# Side-chain changes in a minibinder against a CheW-like protein

The target, a CheW-like domain-containing protein from Bacillota: MAAQATTAANTAERLDDLHGRYLTFHMGKIVYGIELAHVLDIVNVPMITRVPGLPNYIKGIINLRGKVAPVIDVRLKFNQPERAYDDKTCIIVVSIRDMKVGLIVDSVVEVLTIDDSESSPPPDLGINSSDKYLKSIAKVEGRGVIMNIDCEKFFQNDLNPF

The starting minibinder, 76 residues long: PNSEEDLFEELKGPLSAIFKFAKYLFKKGGGDSEDVYKKAIKELEEDYGFDEDDELRRDIVETFFQFILLLFGPRR

Folding the sequences together gives this model.
């Protein structure tokens, strides 16, 4: 009885835990999160082939283990000043609608579980340019504020960018 | 020999042209994504001599076009 109830409870808790898990990363002094379920890989920045005429946050395309992946500079997507890449700069490879896209970030921090009680809706009128891409803002004991990105909003937020 | 990096460099112009063409068609409210893709490929064939039978070039172009749809396509 106890073992079966524990097993069922552990399975349900694992599914709930997967729901609240985030990969956190820096952009300047701000810490962002992205749901771990979207994350496929974290890699060093390879050579990027620039495609002219695109919005500046689309840095181009890369060879990701023999496959093409476009890359987005997250700082530029958030209308922040461009920053030279260094040895801490990473690409977070995410899956969105079965497509692999690289997100260039200042550095990766850690994977966290964020409890629903630690999260609030993002503000209606954003102070930061990134606020329109958020699903939530979390205040995590011992880590401060984490700005959780909604991947759908991040990729399809500009209805008429042309 | 054409490494993937050399091919990426060769395709920069055509990929930029696909983006501009797709942008124009989406702005006019033209068709679904498949229609836009077919028109973009036809433009590449006519203006750049693009060979659809080259699977590597096709993969690059298709991936890039799907990325354009993700960001700028009508379903969103």
């Amino acid at each position: 009885m106890a073992a079966q109830a524990t097993t069922a409870a552990n399975t349900a808790e694992r599914l709930d835990d997967l729901h609240g898990r985030y990969l956190t990363f820096h952009m300047g002094k701000i810490v962002y999160g992205i749901e771990l379920a979207h994350v496929l890989d974290i890699v060093n920045v390879p050579m990027i082939t620039r495609v002219p005429g695109l919005p500046n946050y689309i840095k181009g395309i890369i060879n990701l283990r023999g496959k093409v992946a476009p890359v987005i500079d997250v700082r530029l997507k958030f209308n922040q000043p461009e920053r030279a890449y260094d040895d801490k700069t990473c690409i977070i490879v995410v899956s969105i609608r079965d497509m692999k896209v690289g997100l260039i970030v200042d550095s990766v921090v850690e994977v966290l579980t964020i409890d629903d009680s630690e999260s609030s809706p993002p503000p209606d009128l954003g102070i930061n340019s990134s606020d329109k891409y958020l699903k939530s803002i979390a205040k995590v004991e011992g880590r401060g504020v984490i700005m959780n990105i909604d991947c759908e909003k991040f990729f399809q937020n500009d209805l008429n960018p042309f | 020999p054409n490494s993937e990096e050399d091919l990426f460099e060769e395709l920069k112009g055509p990929l930029s042209a696909i983006f501009k063409f797709a942008k124009y068609l989406f702005k006019k409210g033209g068709g679904d994504s498949e229609d836009v893709y077919k028109k973009a490929i036809k433009e590449l064939e006519e203006d750049y001599g693009f060979d659809e039978d080259d699977e590597l070039r096709r993969d690059i172009v298709e991936t890039f076009f799907q990325f354009i749809l993700l960001l700028f396509g009508p379903r969103r």

The site is largely hydrophobic. Binder helix 1 runs along the target's loop from Met47 to Pro55, reaching Asn63 at one end and Phe162 at the other. Helix 3 covers the target's strand residues Val68, Pro70, Ile72 and Val101, along with nearby Ile58, Met99 and Phe155. All structures and binding effects here are computed, not measured.

## 1. Leu15Ser

Leu15, in binder helix 1, rests against the target's Val51. With serine, computed binding goes down. The variant cannot be placed reliably, so its contacts are unknown, but a small polar group is probably a poor partner for valine.

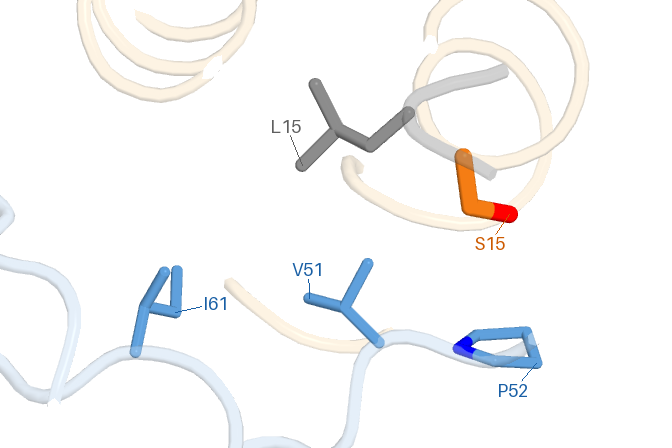
Leu15Ser near the target's Val51, Pro52 and Ile61, with the old side chain gray, the new one orange and target residues blue. These views use one predicted model apiece and draw its polar contacts as dashes; the text goes by what most predictions agree on, which may be fewer bonds.

## 2. Arg76Glu

The binder's last residue, Arg76, lies close to the like charge of target Arg97. Reversing its charge leaves the ranking about the same. The glutamate finds no steady partner, suggesting that charge on this tail matters little.

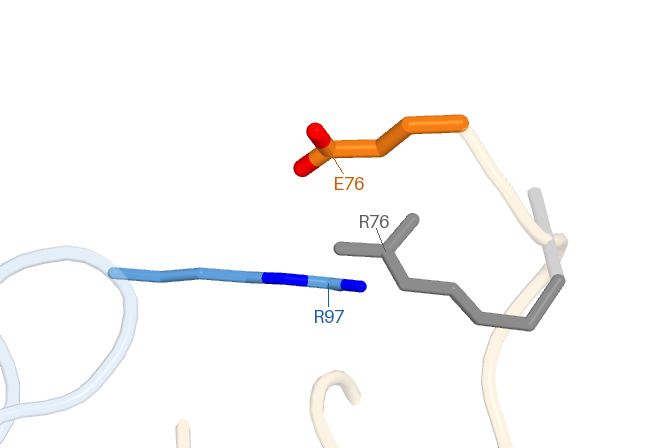
Arg76Glu near target Arg97, with the old binder laid onto the new pose.

## 3. Phe19Leu

Phe19 in helix 1 covers the target's Gly53, Leu54, Pro55 and Phe162. The leucine variant ranks worse. It loses Pro55, and binder Ser16 loses its packing and backbone hydrogen bond with target Pro52, although binder Leu70 gains target Arg97. The broad ring seems to seat the helix better against this loop.

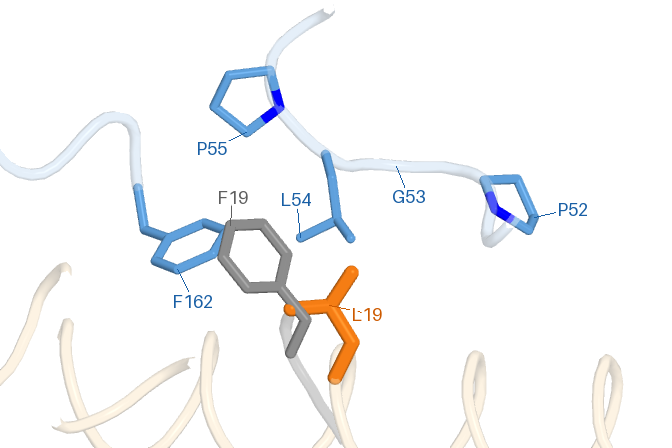
Phe19Leu with target residues Pro52 to Pro55 and Phe162.

## 4. Glu9Leu

Glu9, also in helix 1, only grazes target Thr49. Leucine here is predicted to diminish binding. It makes no steady target contact, and the contacts offer no clear reason for the drop.

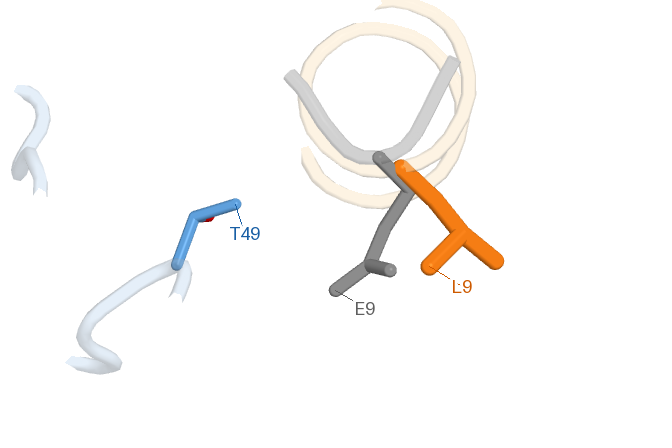
Glu9Leu beside target Thr49.

## 5. Glu4Leu

Near the start of helix 1, Glu4 hydrogen-bonds to target Asn63. Computed binding goes up sharply with leucine, and this variant becomes the current lead. Leu4 lies against the target's Asn63 and Gly66, while binder Glu5 now contacts Asn63 and supplies a hydrogen bond. The binder probably gains nonpolar packing without giving up the polar interaction.

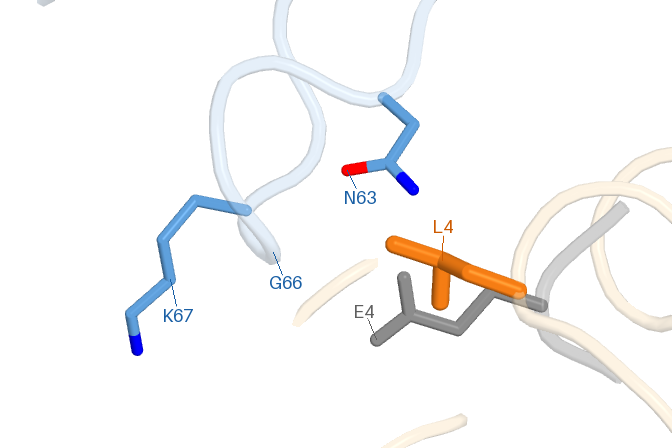
Glu4Leu with the target's Asn63, Gly66 and Lys67.

## 6. Gln66Arg

In the current lead, Gln66 of helix 3 brushes target Met99. Arginine ranks about level with it, and the change is not kept. The longer side chain settles against Met99, apparently adding little at this edge of the site.

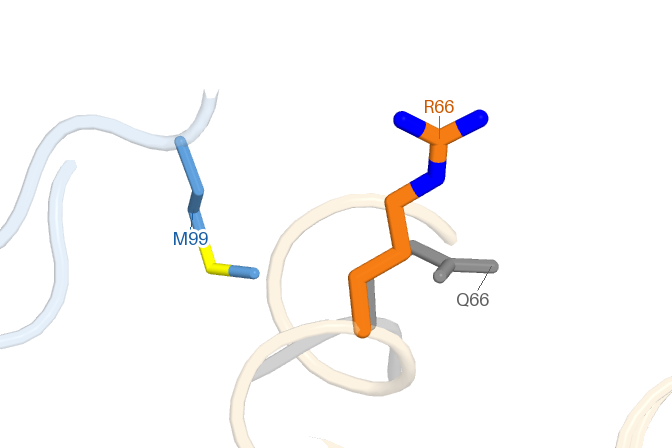
Gln66Arg beside target Met99.

## 7. Phe67His

Phe67, in helix 3, sits among the target's Ile58, Pro70, Ile72, Met99 and Val101. The histidine variant is far inferior by the score. No dependable pose emerges, but a smaller, polar ring would plausibly be costly to bury in such a greasy pocket.

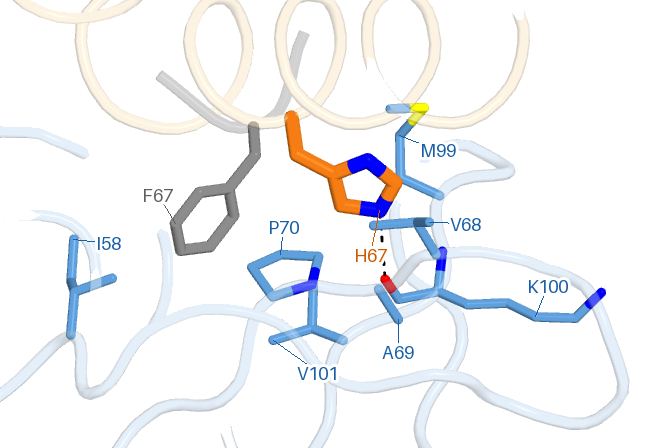
Phe67His with surrounding target residues, including Ile58, Pro70, Met99 and Val101.

## 8. Phe72Leu

At the end of helix 3, Phe72 meets the target's Pro55, Ile58 and Phe162. Computed binding falls with leucine. Leu72 touches target Leu159 instead, and binder Leu71 gains both Leu159 and a backbone hydrogen bond with target Asp158. These new contacts apparently fail to replace those of the ring.

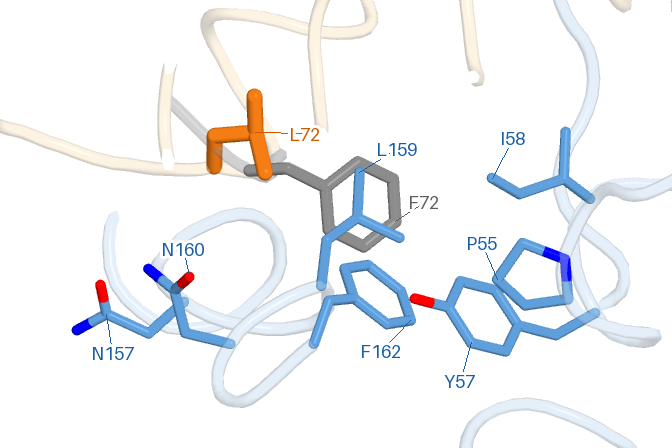
Phe72Leu with nearby target residues, including Pro55, Ile58, Leu159 and Phe162.

## 9. Thr63Val

Thr63 in helix 3 leans on target Val68. Swapping its hydroxyl for a methyl makes no real difference to the score. The similarly shaped valine keeps the same contact, so the hydroxyl appears dispensable.

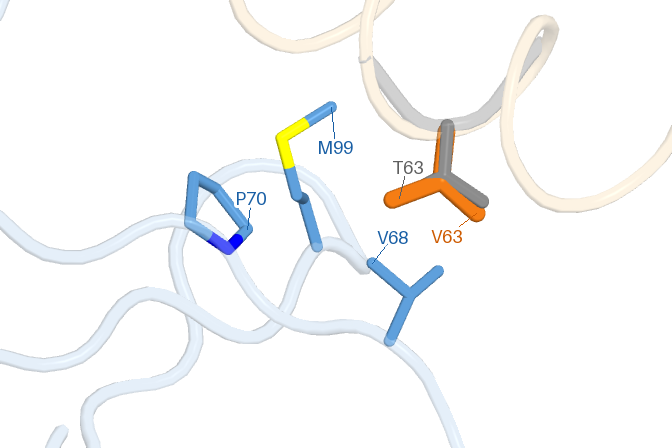
Thr63Val with the target's Val68, Pro70 and Met99.

## 10. Asp59Glu

Asp59, in helix 3, makes only glancing contact with target Val68. With glutamate, predicted binding holds steady. The longer acid forms a salt bridge with target Lys67, but at the rim, competition from water may cancel the benefit.

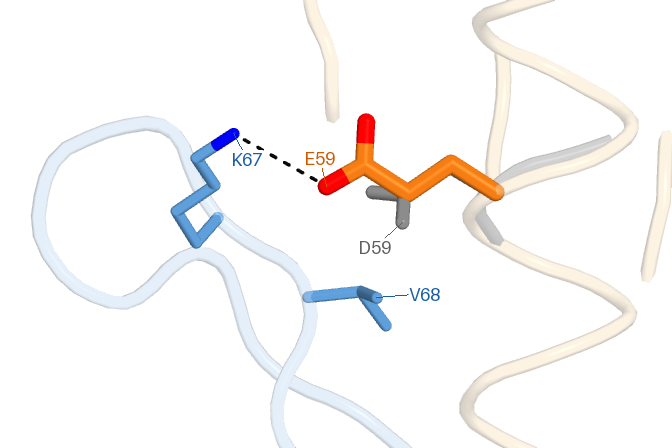
Asp59Glu near the target's Lys67 and Val68.

## 11. Leu15Ile

Binder Leu15, the partner of target Val51, now becomes its isomer. This variant ranks worse than the current lead. Ile15 still touches Val51, but binder Phe64 loses that residue and binder Phe72 loses target Pro55. Branching near the backbone may disturb neighbouring packing. Taken with serine, this suggests that leucine's shape matters as well as its hydrophobicity.

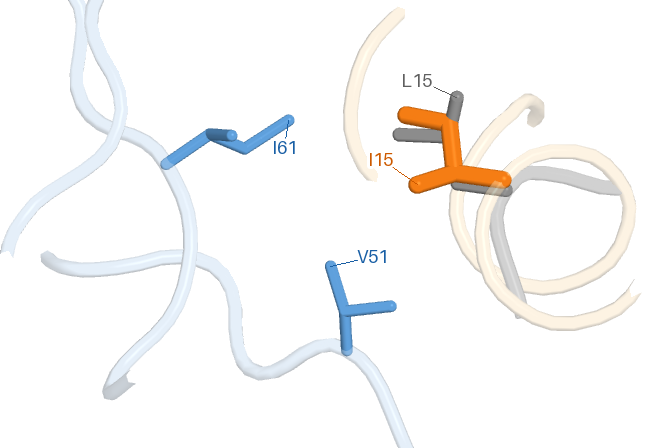
Leu15Ile with the target's Val51 and Ile61.

## 12. Phe67Leu

Leucine replaces binder Phe67 in the pocket lined by the target's Ile58, Pro70, Ile72, Met99 and Val101. Computed binding goes down steeply. Leu67 keeps Ile58, Pro70 and Met99 but falls short of Ile72 and Val101. Given the histidine result, the pocket seems to need both bulk and nonpolar character.

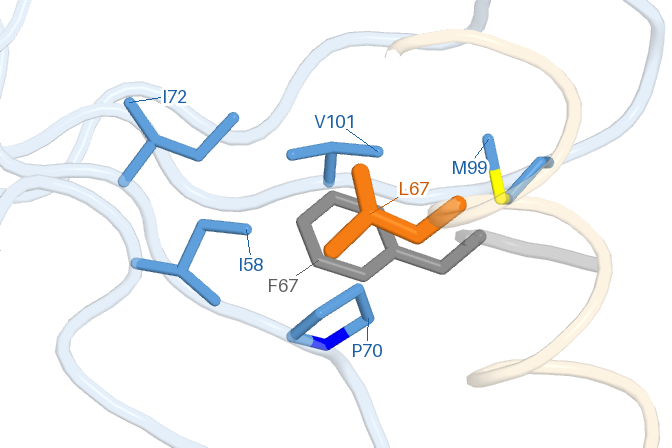
Phe67Leu among the target's Ile58, Pro70, Ile72, Met99 and Val101.

## 13. Thr63Tyr

Binder Thr63, which contacts target Val68, gives way to a large aromatic residue. The ranking hardly moves. Tyr63 keeps Val68, adds the target's Pro70 and Met99, and hydrogen-bonds to the backbone of its Lys100. The contacts do not explain why this brings no gain, but the position appears tolerant.

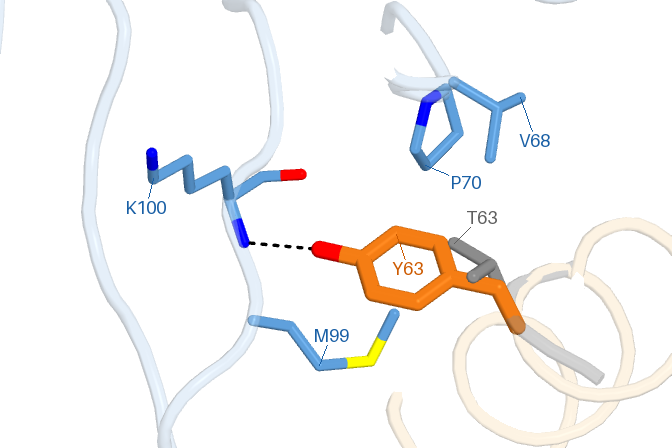
Thr63Tyr with the target's Val68, Pro70, Met99 and Lys100.

## 14. Asp59Asn

Binder Asp59, just within reach of target Val68, loses its charge. Computed binding is essentially unchanged. Asn59 skims Val68 in the same way, and together with glutamate it suggests that charge here counts for little.

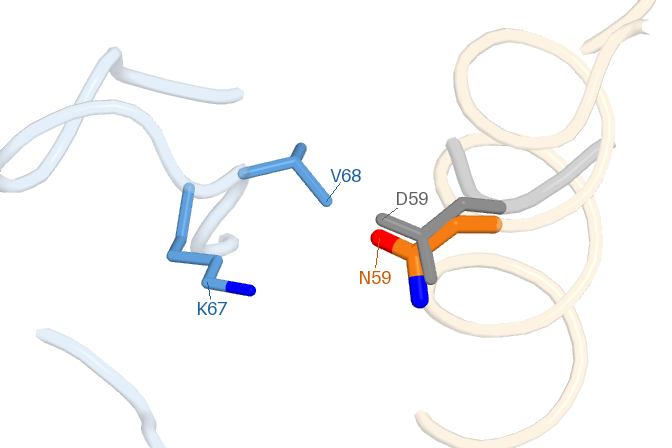
Asp59Asn near the target's Lys67 and Val68.

## 15. Gly31Tyr

Gly31 lies in a binder loop and has no steady contact with the target. Tyrosine is predicted to boost binding, and the variant, which retains Leu4, becomes the current lead. Tyr31 has no steady target contact either, so the interface does not explain the gain. An effect on the binder's own fold is possible but unproven.

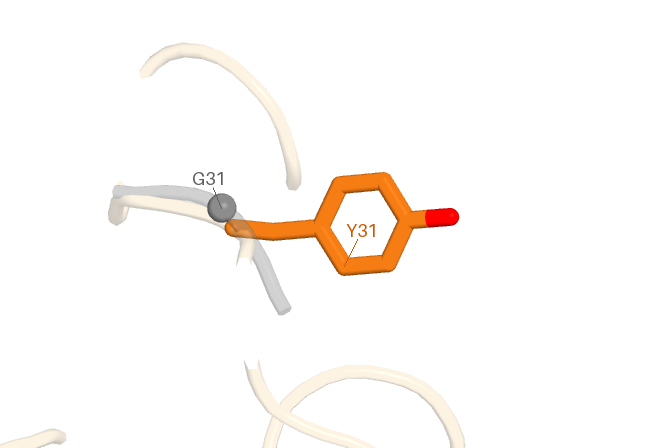
Gly31Tyr, with no target residue close enough to be drawn.

## 16. Gln66Arg

In the lead carrying Leu4 and Tyr31, Gln66 rests against target Met99. Arginine is neither superior nor inferior by the score. It keeps Met99 and adds a hydrogen bond to the backbone of target Arg97, which may be too exposed to contribute much.

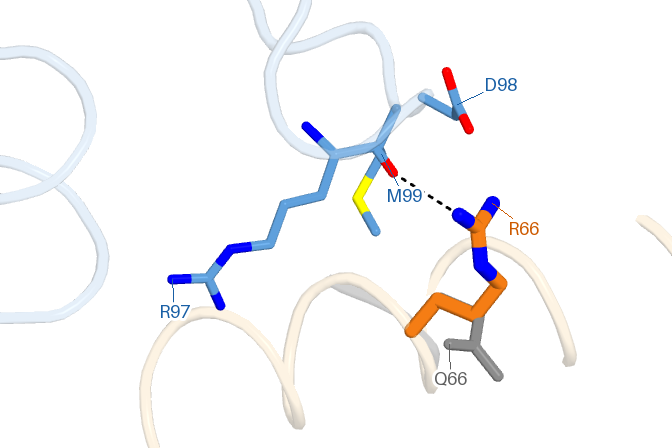
Gln66Arg with the target's Arg97, Asp98 and Met99.

## 17. Phe72Leu

In this same lead, Phe72 contacts the target's Pro55, Ile58, Pro161 and Phe162. Leucine again ranks worse, and again trades those partners for target Leu159. Binder Phe64 gains target Ile61, but binder Phe19 loses target Phe162 and binder Gln66 loses target Met99. The ring probably helps organize this end of the interface.

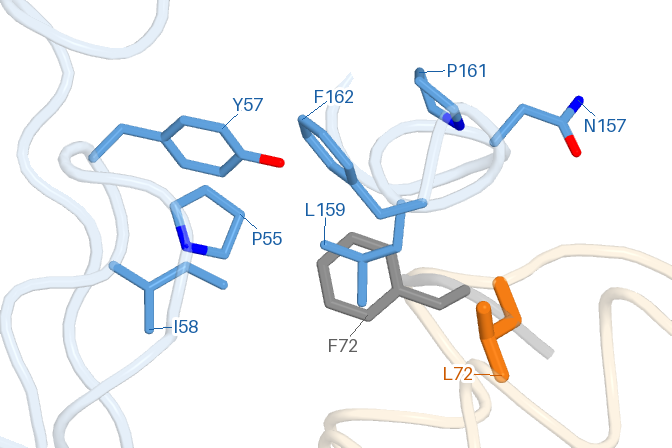
Phe72Leu with nearby target residues, including Pro55, Ile58, Leu159, Pro161 and Phe162.

## The resulting design

The best design carries Glu4Leu and Gly31Tyr: PNSLEDLFEELKGPLSAIFKFAKYLFKKGGYDSEDVYKKAIKELEEDYGFDEDDELRRDIVETFFQFILLLFGPRR

It ranks far better than the starting binder, and its interface is predicted with confidence.

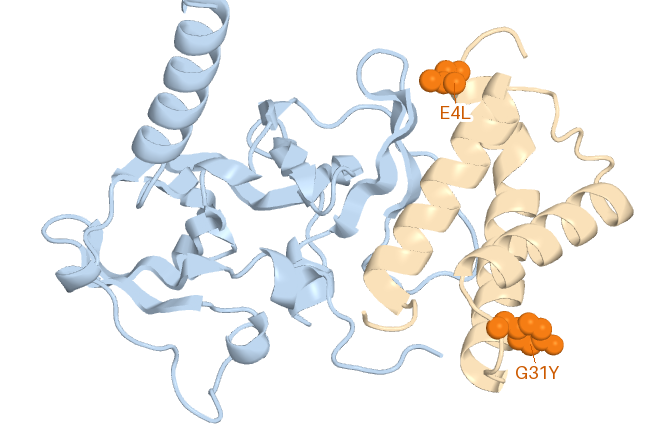
The whole final complex, with the target pale blue, the binder pale orange and the side chains that differ from the start as orange spheres.

## What this target wants from a binder

The predictions favor large, well-fitted hydrophobic side chains on helices 1 and 3. Binder Phe67 is the most sensitive position tested, reaching the target's Ile72 and Val101. Binder Phe19 and Phe72 bring aromatic rings to the target's Pro55 and Phe162, and binder Leu15 suits target Val51. Binder Phe8, Phe64, Leu70 and Leu71 also pack into the modelled interface, though none was varied.

Toward the edge, the predictions favor leucine at binder position 4, against the target's Asn63 and Gly66, with binder Glu5 providing the hydrogen bond. Tyrosine is also preferred at binder position 31, for no evident interface reason. Binder positions 59, 63, 66 and 76 accept the changes tried, but the added hydrogen bonds and salt bridge bring no clear computed gain.

The predictions argue against shrinking the phenylalanines at 19, 67 and 72, putting polar residues at 15 or 67, using isoleucine at 15, or placing leucine at 9, where it finds no steady partner on the target.